Biochemist: Our target is the spore cortex-lytic protein from Eubacteriales, or perhaps one domain of it. Here are the two chains, each numbered from its first residue.

Target: MDAFGTILTRVYTSRAQIPVSGATVAFTQRGAEGRHKLLAVRVTDGNGRTAPVQVSTPDDAASESPGTVEPFAVCDIWAESPGYELLVVENVQIFPNTETIQDLELIPLPEQTDALLPEHPVNIPPQSL

Starting binder: SALEKFKLLIQKMIEYLQEEGDSDFDEVIEELEEVMGVDDPEEFMDKFEEILEKIVEIFEVSDAEVIRFFLRYYRKIFKLLQKLKAEAQ

Predicted starting complex, target first:
Amino acid sequence: MDAFGTILTRVYTSRAQIPVSGATVAFTQRGAEGRHKLLAVRVTDGNGRTAPVQVSTPDDAASESPGTVEPFAVCDIWAESPGYELLVVENVQIFPNTETIQDLELIPLPEQTDALLPEHPVNIPPQSL
Amino acid sequence: SALEKFKLLIQKMIEYLQEEGDSDFDEVIEELEEVMGVDDPEEFMDKFEEILEKIVEIFEVSDAEVIRFFLRYYRKIFKLLQKLKAEAQ
């Protein structure tokens, strides 16, 4: 692989596409034995967007040859914010010299009690949660 | 103080990484334990950011719940780093 593409995300909730700021987004690739290798982590801004991530891809010339080279790189995307289900979007295709914008809809947790600790600013209890 | 609260969060990170039992994190855990002794906020931030880069480079897991847990802690880390940088100004 000797080319690059970029990917960024728009994280939102509900039909009105309300942006989710402060969501954490991981970009991973499948490694050996089904493991996930972390490429980057981003936190969404006030518009629910992450800064771009550069991803190595096959060269366009190599992908045009008959044979075994796919024309894109593949990544998985993981998005988390308190009160929402973890979202995983698998097998996102990233093409050389192209910016991919992946929309991520977070679904609220219907049975989640309010978080007691991780969401309180600067008040982390000692030893216990 | 923000530094003391940051160290509480790092202690939880150490405990989580130890519970996972992945020896690839052994050096990072040791470095996290050493940074707990740093009292200068600027030195603390510099050393912690280097450790965080190492975590990202070696983070390879088979369990999606580990990724979810890391993302929650990363968000807290990000907020505390921004606060420390503001206080160091």

How does this 89-residue minibinder sit?

Structural biologist: Everything said here about structure and binding is inferred by computation, not observed in an experiment. In the model, the binder's helix 4 lies across target strands. Its Leu71 covers the target's Thr24, Ala26, Trp78 and Glu80, Tyr74 reaches Thr24, Val41 and Val43, Phe78 rests on Val43, and Phe70 on Leu38. Ile67 meets His36 and Trp78, while Ala64 also sits against Trp78. Nearer the loops, binder Arg68 lies on Leu86, Arg72 on Glu80 and Arg75 on Pro82. The loop before helix 4 runs along a basic edge: Glu60 forms a salt bridge with the target's Arg35, and Phe59 and Val61 pair backbone to backbone with Leu38 and His36. At the end of helix 3, Val56 touches Leu38 and Glu57's backbone hydrogen-bonds to Lys37.

Biochemist: The first step is Ser62Tyr/Arg75Tyr, two tyrosines at once. What were the old residues doing?

Structural biologist: Ser62, in the loop, only grazes the target's Arg35, and Arg75, on helix 4, lies against Pro82. The pair is predicted to bind more weakly than the starting design, which remains the running best. The model finds no dependable placement, so new contacts can't be read. One possible factor is bulk, since tyrosine is far larger than serine, but the two substitutions can't be separated.

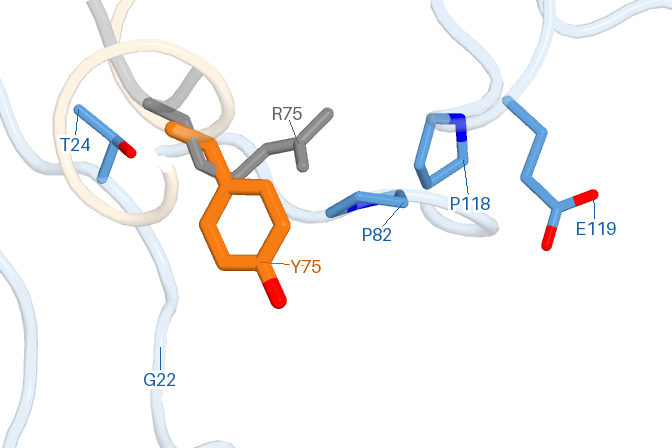
Close-up of Arg75Tyr, with the old side chain in gray, the new one in orange and target residues, including Gly22, Thr24 and Pro82, in blue. Only one of the repeated predictions is pictured each time, with dashes for its possible hydrogen bonds; only those that persist from model to model count as bonds in the text.

Biochemist: Next is Arg72His/Lys76Ser, both on helix 4. What is at stake?

Structural biologist: Arg72 packs against the target's Glu80, while Lys76 has no steady partner. The modelled interface deteriorates, and the starting design stays in place. Again the predicted placement is too uncertain to show what His72 or Ser76 touches. Histidine is shorter than arginine and less reliably charged, which may suit Glu80 less well.

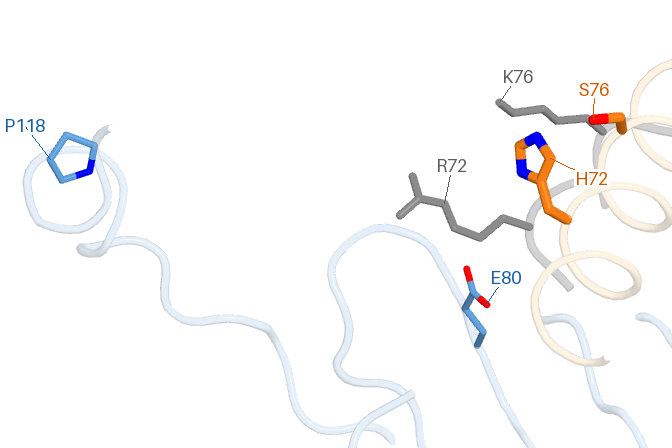
Close-up of Arg72His/Lys76Ser, with the target's Glu80 and Pro118 drawn.

Biochemist: Now Leu8Trp/Glu57Asp. One is on helix 1, the other at the end of helix 3. Do both matter to the contact?

Structural biologist: Only Glu57 has a listed contact, the hydrogen bond from its backbone to the target's Lys37. Leu8 touches nothing steadily. This step is predicted to bind more weakly, so neither substitution is kept. No trustworthy pose emerges, and the earlier contacts don't explain the loss: aspartate keeps the negative charge, and the known bond belongs to the backbone.

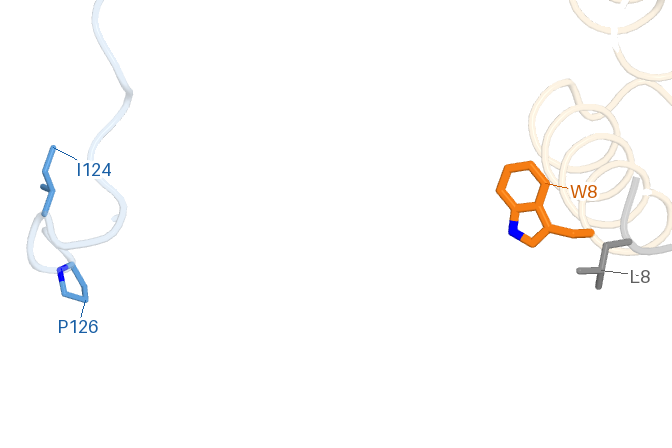
Close-up of Leu8Trp, with the target's Ile124 and Pro126 drawn.

Biochemist: Glu57 comes up again in Glu57Gln/Arg68Gly. What does Arg68 contribute?

Structural biologist: Arg68 lies along the target's Leu86 from helix 4, and Glu57 still offers its backbone to Lys37. Compared with the running best, the modelled interface deteriorates, and both substitutions are dropped. The new contacts are unresolved. Glycine has no side chain with which to cover Leu86, a plausible part of the loss, though Glu57Gln could share the blame.

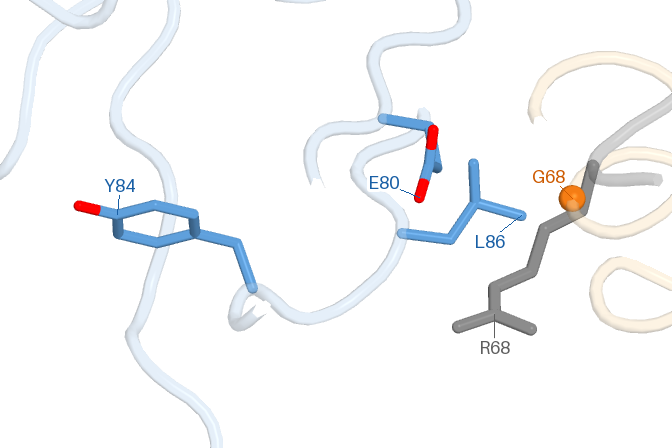
Close-up of Arg68Gly, with the target's Glu80, Tyr84 and Leu86 drawn.

Biochemist: Then Glu57Asp/Leu71Glu. Leu71 seems to be in the thick of things?

Structural biologist: It is: in the starting design it packs against the target's Thr24, Ala26, Trp78 and Glu80. With both changes, the binder is predicted to bind more weakly, and the running best is unchanged. The variant's pose can't be relied on. Swapping a greasy side chain for a charged one probably suits this patch poorly, but Glu57Asp changed too.

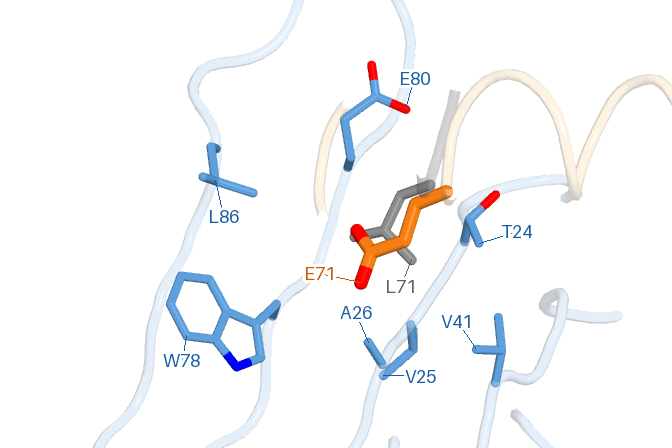
Close-up of Leu71Glu, with the variant laid onto the earlier design's pose and target residues including Thr24, Ala26, Trp78 and Glu80 drawn.

Biochemist: What about the shorter acid there, in Leu71Asp/Phe78Ile?

Structural biologist: Leu71 has the same four neighbours, and Phe78, further along helix 4, packs on the target's Val43. The outcome is a weaker predicted interaction, and the starting design still leads. No contacts can be assigned to Asp71 or Ile78 with any assurance. The likely problem is again a small, charged group where leucine offered a greasy surface, although the loss of Phe78's ring is mixed in.

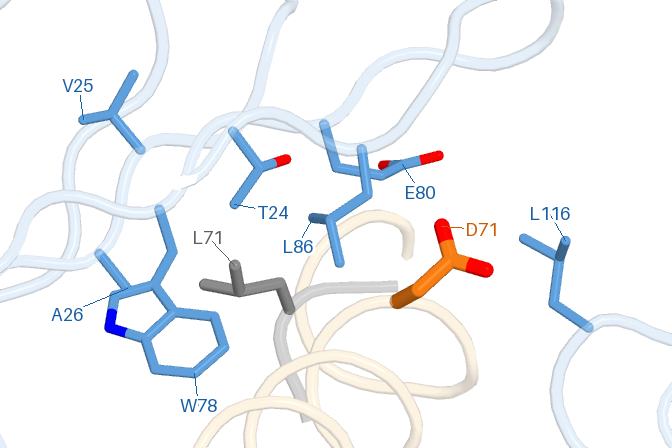
Close-up of Leu71Asp, with target residues including Thr24, Ala26, Trp78 and Glu80 drawn.

Biochemist: The next step alters two aromatic residues, Phe70Leu/Phe78Trp. Both stay hydrophobic. Where do they sit?

Structural biologist: Both are on helix 4, with Phe70 against the target's Leu38 and Phe78 against Val43. The modelled interface deteriorates, and both phenylalanines stay. The model doesn't commit to a position for the new side chains. Hydrophobic character alone may not be enough here: leucine lacks a ring, and tryptophan is bulkier than phenylalanine. Which change matters more is open.

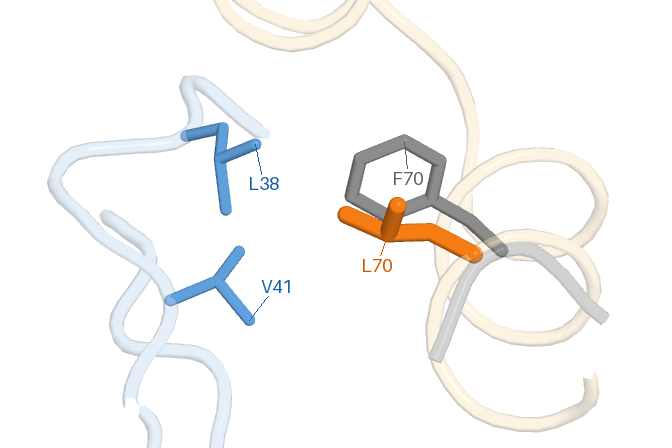
Close-up of Phe70Leu, with the target's Leu38 and Val41 drawn.

Biochemist: Leu9Thr/Ile67Met pairs helix 1 with helix 4. What do those residues touch?

Structural biologist: Leu9 has no steady target contact, whereas Ile67 packs on the target's His36 and Trp78. This step is predicted to bind far more tightly, and both substitutions are carried forward in a new running best. Met67 now reaches Ala26, Leu38 and Trp78, while Thr9 still touches nothing. The binder also shifts, giving up the backbone pairing of Phe59 with Leu38 and Ala64's packing on Trp78. Methionine's long, flexible, greasy chain may suit this patch, but the pair wasn't split, so Leu9Thr can't be ruled out.

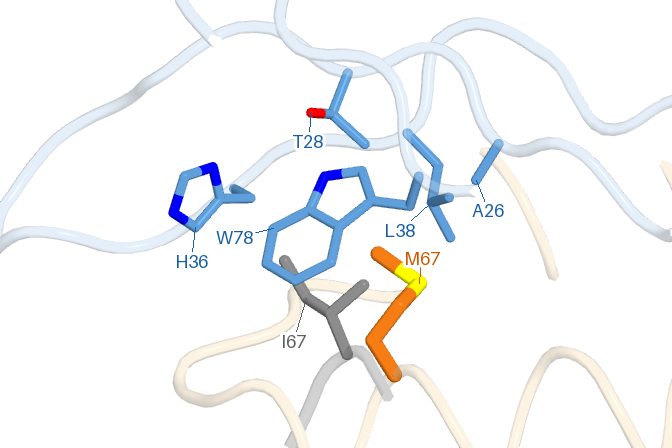
Close-up of Ile67Met, with the target's Ala26, Thr28, His36, Leu38 and Trp78 drawn.

Biochemist: Starting from that design, we have Val61His/Arg68Trp. Has Arg68 moved with the new pose?

Structural biologist: Yes, it now packs on the target's Glu80. Val61, in the loop, pairs backbone to backbone with His36. The double substitution is predicted to bind much more weakly, so the running best keeps Val61 and Arg68. Its placement is unreliable. Tryptophan gives up arginine's positive charge beside acidic Glu80, a likely cost, but the contribution of His61 is unknown.

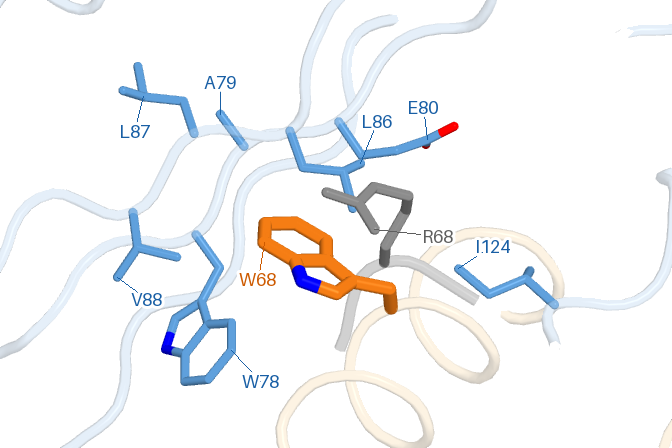
Close-up of Arg68Trp, with target residues including Trp78, Glu80 and Leu86 drawn.

Biochemist: And Tyr16Thr/Glu60Ala? That gives up a ring on helix 1 and a charge in the loop.

Structural biologist: In the running best, Tyr16 packs on the target's Pro125 and Glu60 on Arg35. The modelled interface deteriorates, and neither substitution is retained. Thr16 finds no steady partner, Ala60 has only a glancing contact with His36, and in the shifted pose Met67 leaves Ala26. Losing a negative charge opposite Arg35 is a reasonable suspect, though not an isolated one.

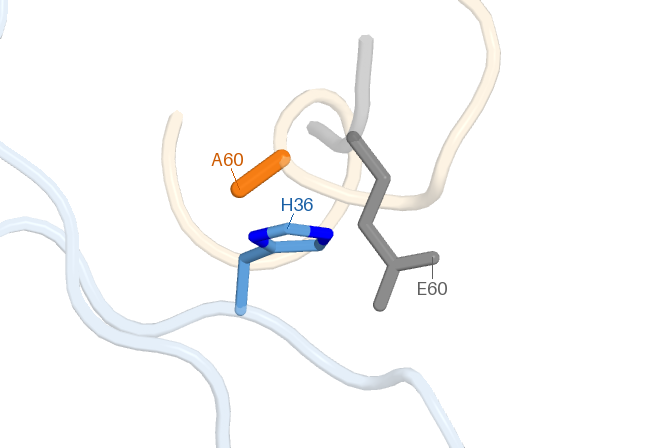
Close-up of Glu60Ala, with the old binder laid onto the new pose and the target's His36 drawn.

Biochemist: Tyr16 changes again in Tyr16Leu/Glu20Gln, this time with a helix 1 neighbour. Does Glu20 touch the target?

Structural biologist: Not steadily; only Tyr16 does, through Pro125. The pair is predicted to bind more tightly, and both changes join the running best. Neither Leu16 nor Gln20 has a steady contact, so the benefit isn't explained at those sites. The pose shifts, however: Asp22 gains a salt bridge with the target's Arg35, Glu60 a backbone hydrogen bond to the same residue, and Phe59 pairs with Leu38 again. In exchange, Met67 leaves Ala26, Phe70 leaves Val41 and Arg75 loses a hydrogen bond to Thr24.

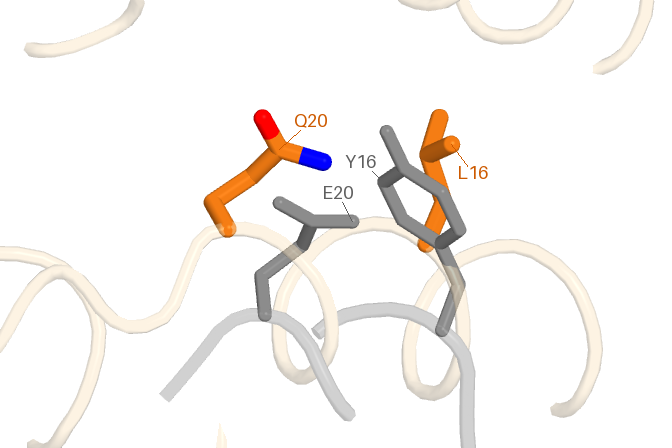
Close-up of Tyr16Leu/Glu20Gln, with the old binder laid onto the new pose and no target residue near enough to be drawn.

Biochemist: Now Ser62Asp/Leu71Val: an acid in the loop and a trimmed side chain on helix 4. What are the old contacts?

Structural biologist: Ser62 packs on the target's Arg35. Leu71 packs on Thr24, Ala26 and Glu80, and its backbone hydrogen-bonds to Thr24. Together the changes are predicted to bind more weakly, and the running best retains Ser62 and Leu71. Asp62 does add a salt bridge with Arg35, but Val71 keeps only its packing on Thr24. In the shifted pose, Met67 gains Thr28 and His36 and Arg75 gains Glu80, while Glu60 loses His36 and Tyr74 loses Val43. Valine's smaller size may account for the thinner coverage at 71.

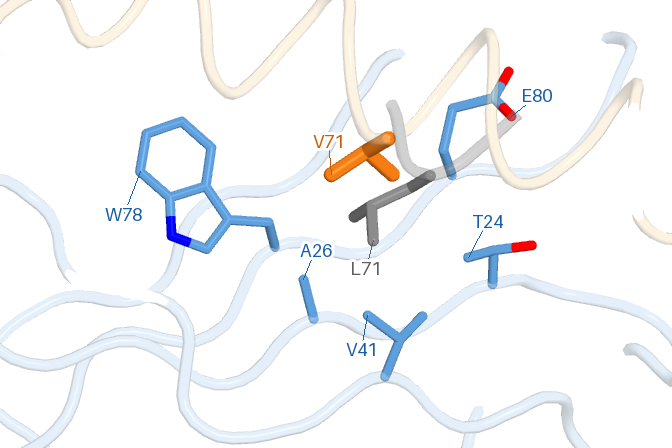
Close-up of Leu71Val, with the target's Thr24, Ala26, Val41, Trp78 and Glu80 drawn.

Biochemist: The same two positions change in Ser62Asn/Leu71His. How does that pair compare with the running best?

Structural biologist: The residues being replaced have the contacts just described. This version is predicted to bind much more weakly, and it is set aside. Its pose is too uncertain to interpret. Histidine is more polar than leucine, which probably fits the greasy part of the patch badly; Asn62 may or may not add to the loss.

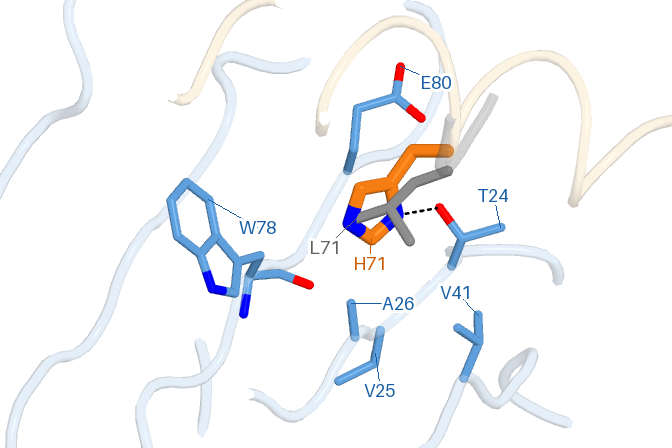
Close-up of Leu71His, with target residues including Thr24, Ala26, Trp78 and Glu80 drawn.

Biochemist: Ser62Asp returns in Ser62Asp/Phe69Arg, with Leu71 left alone. What does Phe69 do?

Structural biologist: Phe69 is on helix 4 but has no steady target contact; Ser62 packs on Arg35. The modelled interface improves, and both substitutions enter the running best. Asp62 still packs on Arg35, this time without a listed salt bridge, and Arg69 touches nothing steadily. Met67 regains Ala26, while Asp22 loses its salt bridge with Arg35 and Arg68 its packing on Leu86. A negative charge near Arg35 makes chemical sense, but Phe69Arg could be responsible instead.

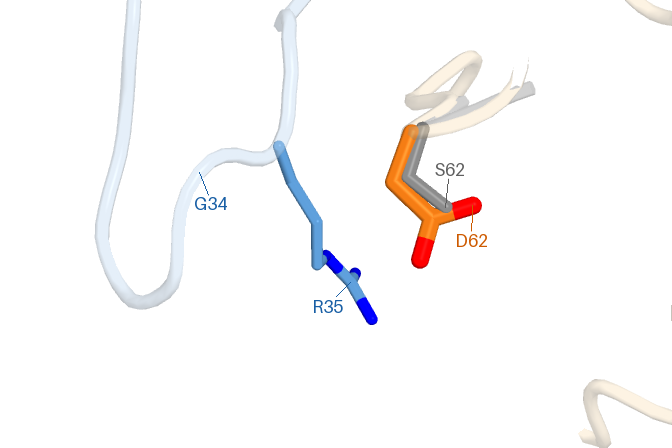
Close-up of Ser62Asp, with the target's Gly34 and Arg35 drawn.

Biochemist: Next comes Arg72Gln/Ala88Leu. Arg72 faces an acid, doesn't it?

Structural biologist: Yes, it packs on the target's Glu80 and forms a salt bridge with it. Ala88, near the end of helix 4, has no steady contact. Predicted binding is essentially unchanged, and the running best stays as it was. Gln72 loses the salt bridge but keeps its packing on Glu80, which may be enough to hold the balance; Leu88 remains out of contact.

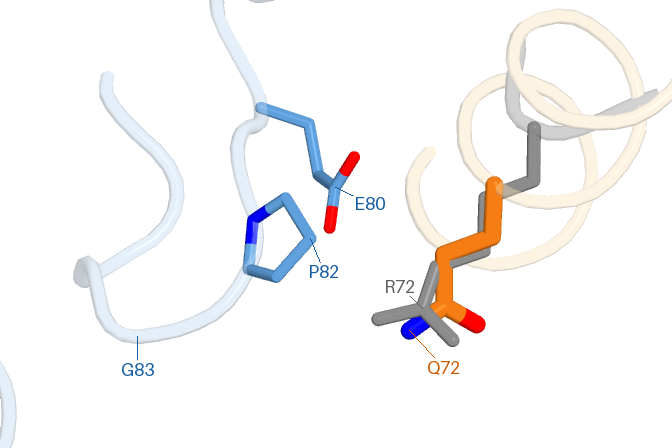
Close-up of Arg72Gln, with the target's Glu80, Pro82 and Gly83 drawn.

Biochemist: Then Phe59Glu/Phe78Leu, which takes away two rings. What did they cover?

Structural biologist: Phe59 packs on the target's Leu38 and pairs with it through the backbone, and Phe78 packs on Val43. The double change is predicted to bind much more weakly, so both phenylalanines remain. Glu59 merely brushes His36 and Lys37, and Leu78 hardly reaches Val43. Glu60 also leaves Arg35 and Lys37, and Met67 leaves Ala26. A charged side chain is a poor stand-in for a greasy ring over Leu38, which may explain part of it.

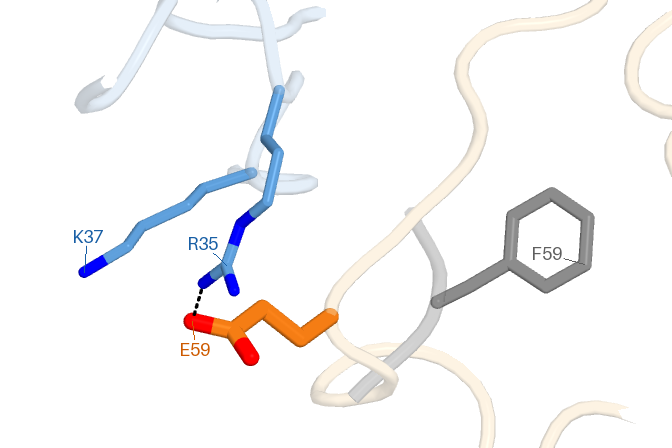
Close-up of Phe59Glu, with the old binder laid onto the new pose and the target's Arg35 and Lys37 drawn.

Biochemist: What happens with Glu57Leu/Arg75Glu, which removes one acid and adds another?

Structural biologist: Glu57 supplies the backbone hydrogen bond to the target's Lys37, and Arg75 packs on Pro82. This step is predicted to bind more weakly, and the running best holds. Leu57 keeps the backbone bond and Glu75 stays on Pro82, but now lies near Glu80, where two negative charges probably repel. Arg68 gains Leu86 while Met67 loses Ala26.

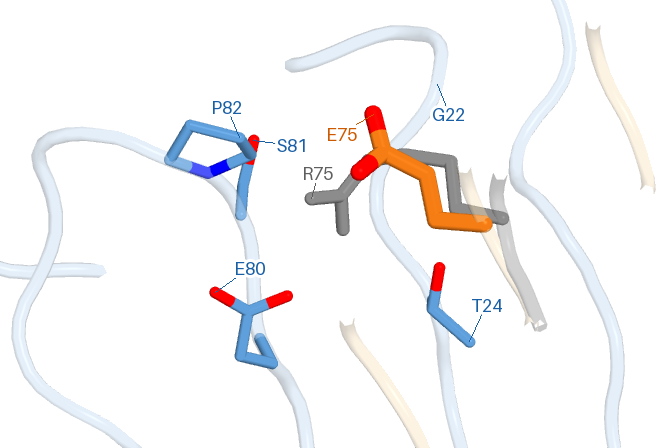
Close-up of Arg75Glu, with target residues including Gly22, Thr24, Glu80 and Pro82 drawn.

Biochemist: Tyr74Phe/Arg75Lys looks much gentler. What do the originals hold?

Structural biologist: Tyr74 packs on the target's Val41 and Val43, and Arg75 on Pro82. Even so, the modelled interface deteriorates, and neither substitution is adopted. Phe74 keeps Val41 but not Val43. Lys75 leaves Pro82 for Gly22, where its side chain hydrogen-bonds to the backbone. Since lysine preserves the positive charge, charge alone doesn't explain the result; the lost packing may.

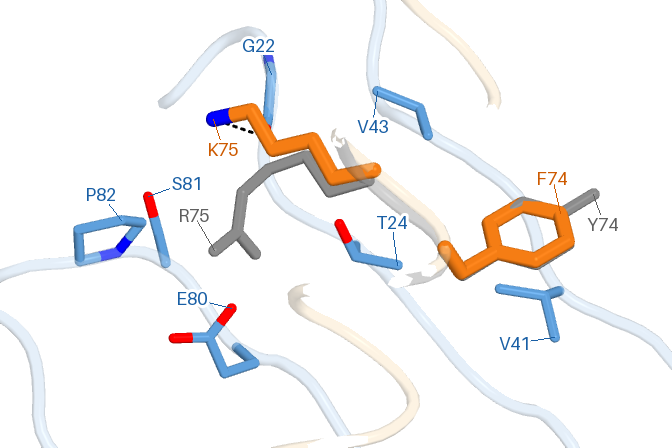
Close-up of Tyr74Phe/Arg75Lys, with target residues including Gly22, Val41, Val43 and Pro82 drawn.

Biochemist: And Glu60Arg/Arg75Asp, which reverses the charge at both positions?

Structural biologist: Glu60 packs on the target's Arg35 and Lys37 and forms a salt bridge with Arg35, while Arg75 packs on Pro82. The pair is predicted to bind much more weakly and isn't carried forward. Arg60 makes a backbone hydrogen bond to Arg35, yet places like charge beside it, probably a substantial penalty. Asp75 trades Pro82 for a hydrogen bond to Thr24. Elsewhere, Asp22 regains its salt bridge with Arg35 and Arg68 its packing on Leu86, but Asp62 leaves Arg35 and Met67 leaves Ala26.

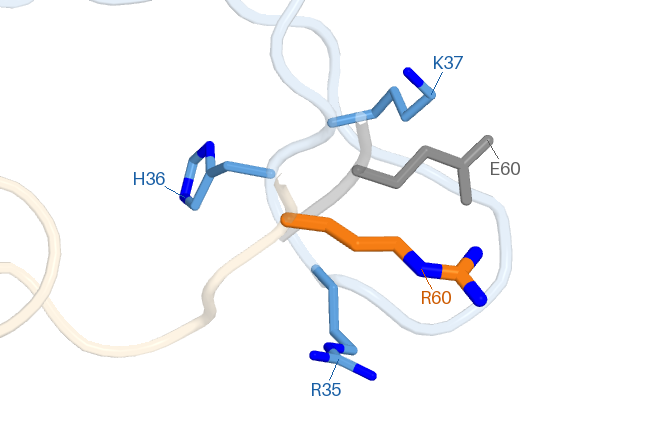
Close-up of Glu60Arg, with the target's Arg35, His36 and Lys37 drawn.

Biochemist: So which design finishes as the overall best?

Structural biologist: The one carrying Leu9Thr, Tyr16Leu, Glu20Gln, Ser62Asp, Ile67Met and Phe69Arg. It is predicted to bind far more tightly than the starting design.

Final binder: SALEKFKLTIQKMIELLQEQGDSDFDEVIEELEEVMGVDDPEEFMDKFEEILEKIVEIFEVDDAEVMRRFLRYYRKIFKLLQKLKAEAQ

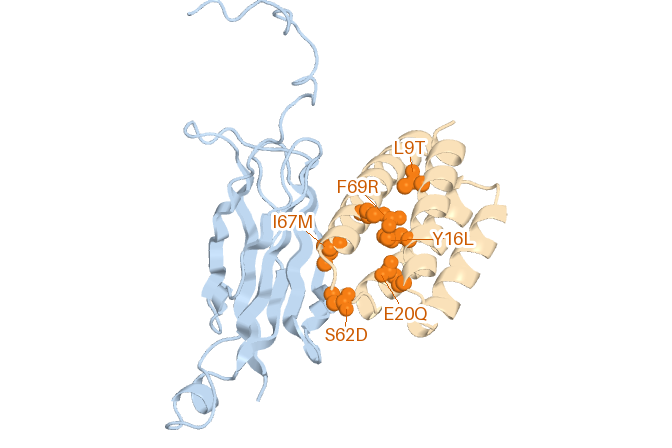
The whole final complex, with the target in pale blue, the binder in pale orange and the side chains that differ from the start shown as orange spheres.

Biochemist: What does this target want from a binder, then?

Structural biologist: The predictions favor a greasy centre on helix 4. Position 71 should stay leucine: glutamate, aspartate, valine and histidine all came out worse there, though always alongside another change. Met67 is favored over Ile67 across Ala26 and Trp78, with Leu9Thr as an untested partner in that gain. Aromatic residues look best at 59, 70 and 78, over Leu38 and Val43, and at 78 even tryptophan didn't substitute for phenylalanine. Tyr74 also seems worth keeping over Val41 and Val43.

Biochemist: And the charged edges?

Structural biologist: Near the target's Arg35, the predictions favor acids: keep Glu60, avoid arginine there, and consider Asp62, whose record is mixed because its partners differed. Near Glu80, Arg68 seems preferable to glycine or tryptophan. Arg72 is less clear-cut, since glutamine was tolerated but histidine, paired with Lys76Ser, was not. Arg75 is best left alone, as tyrosine, glutamate, lysine and aspartate all fared worse in pairs. At 57 and 61 the listed contacts come from the backbone, so they don't say which side chain is needed, but no replacement tried there helped. Finally, Tyr16's contact with Pro125 looks dispensable, because the design improved without it. Most of these lessons come from paired substitutions, so single changes would be needed to settle who deserves the credit.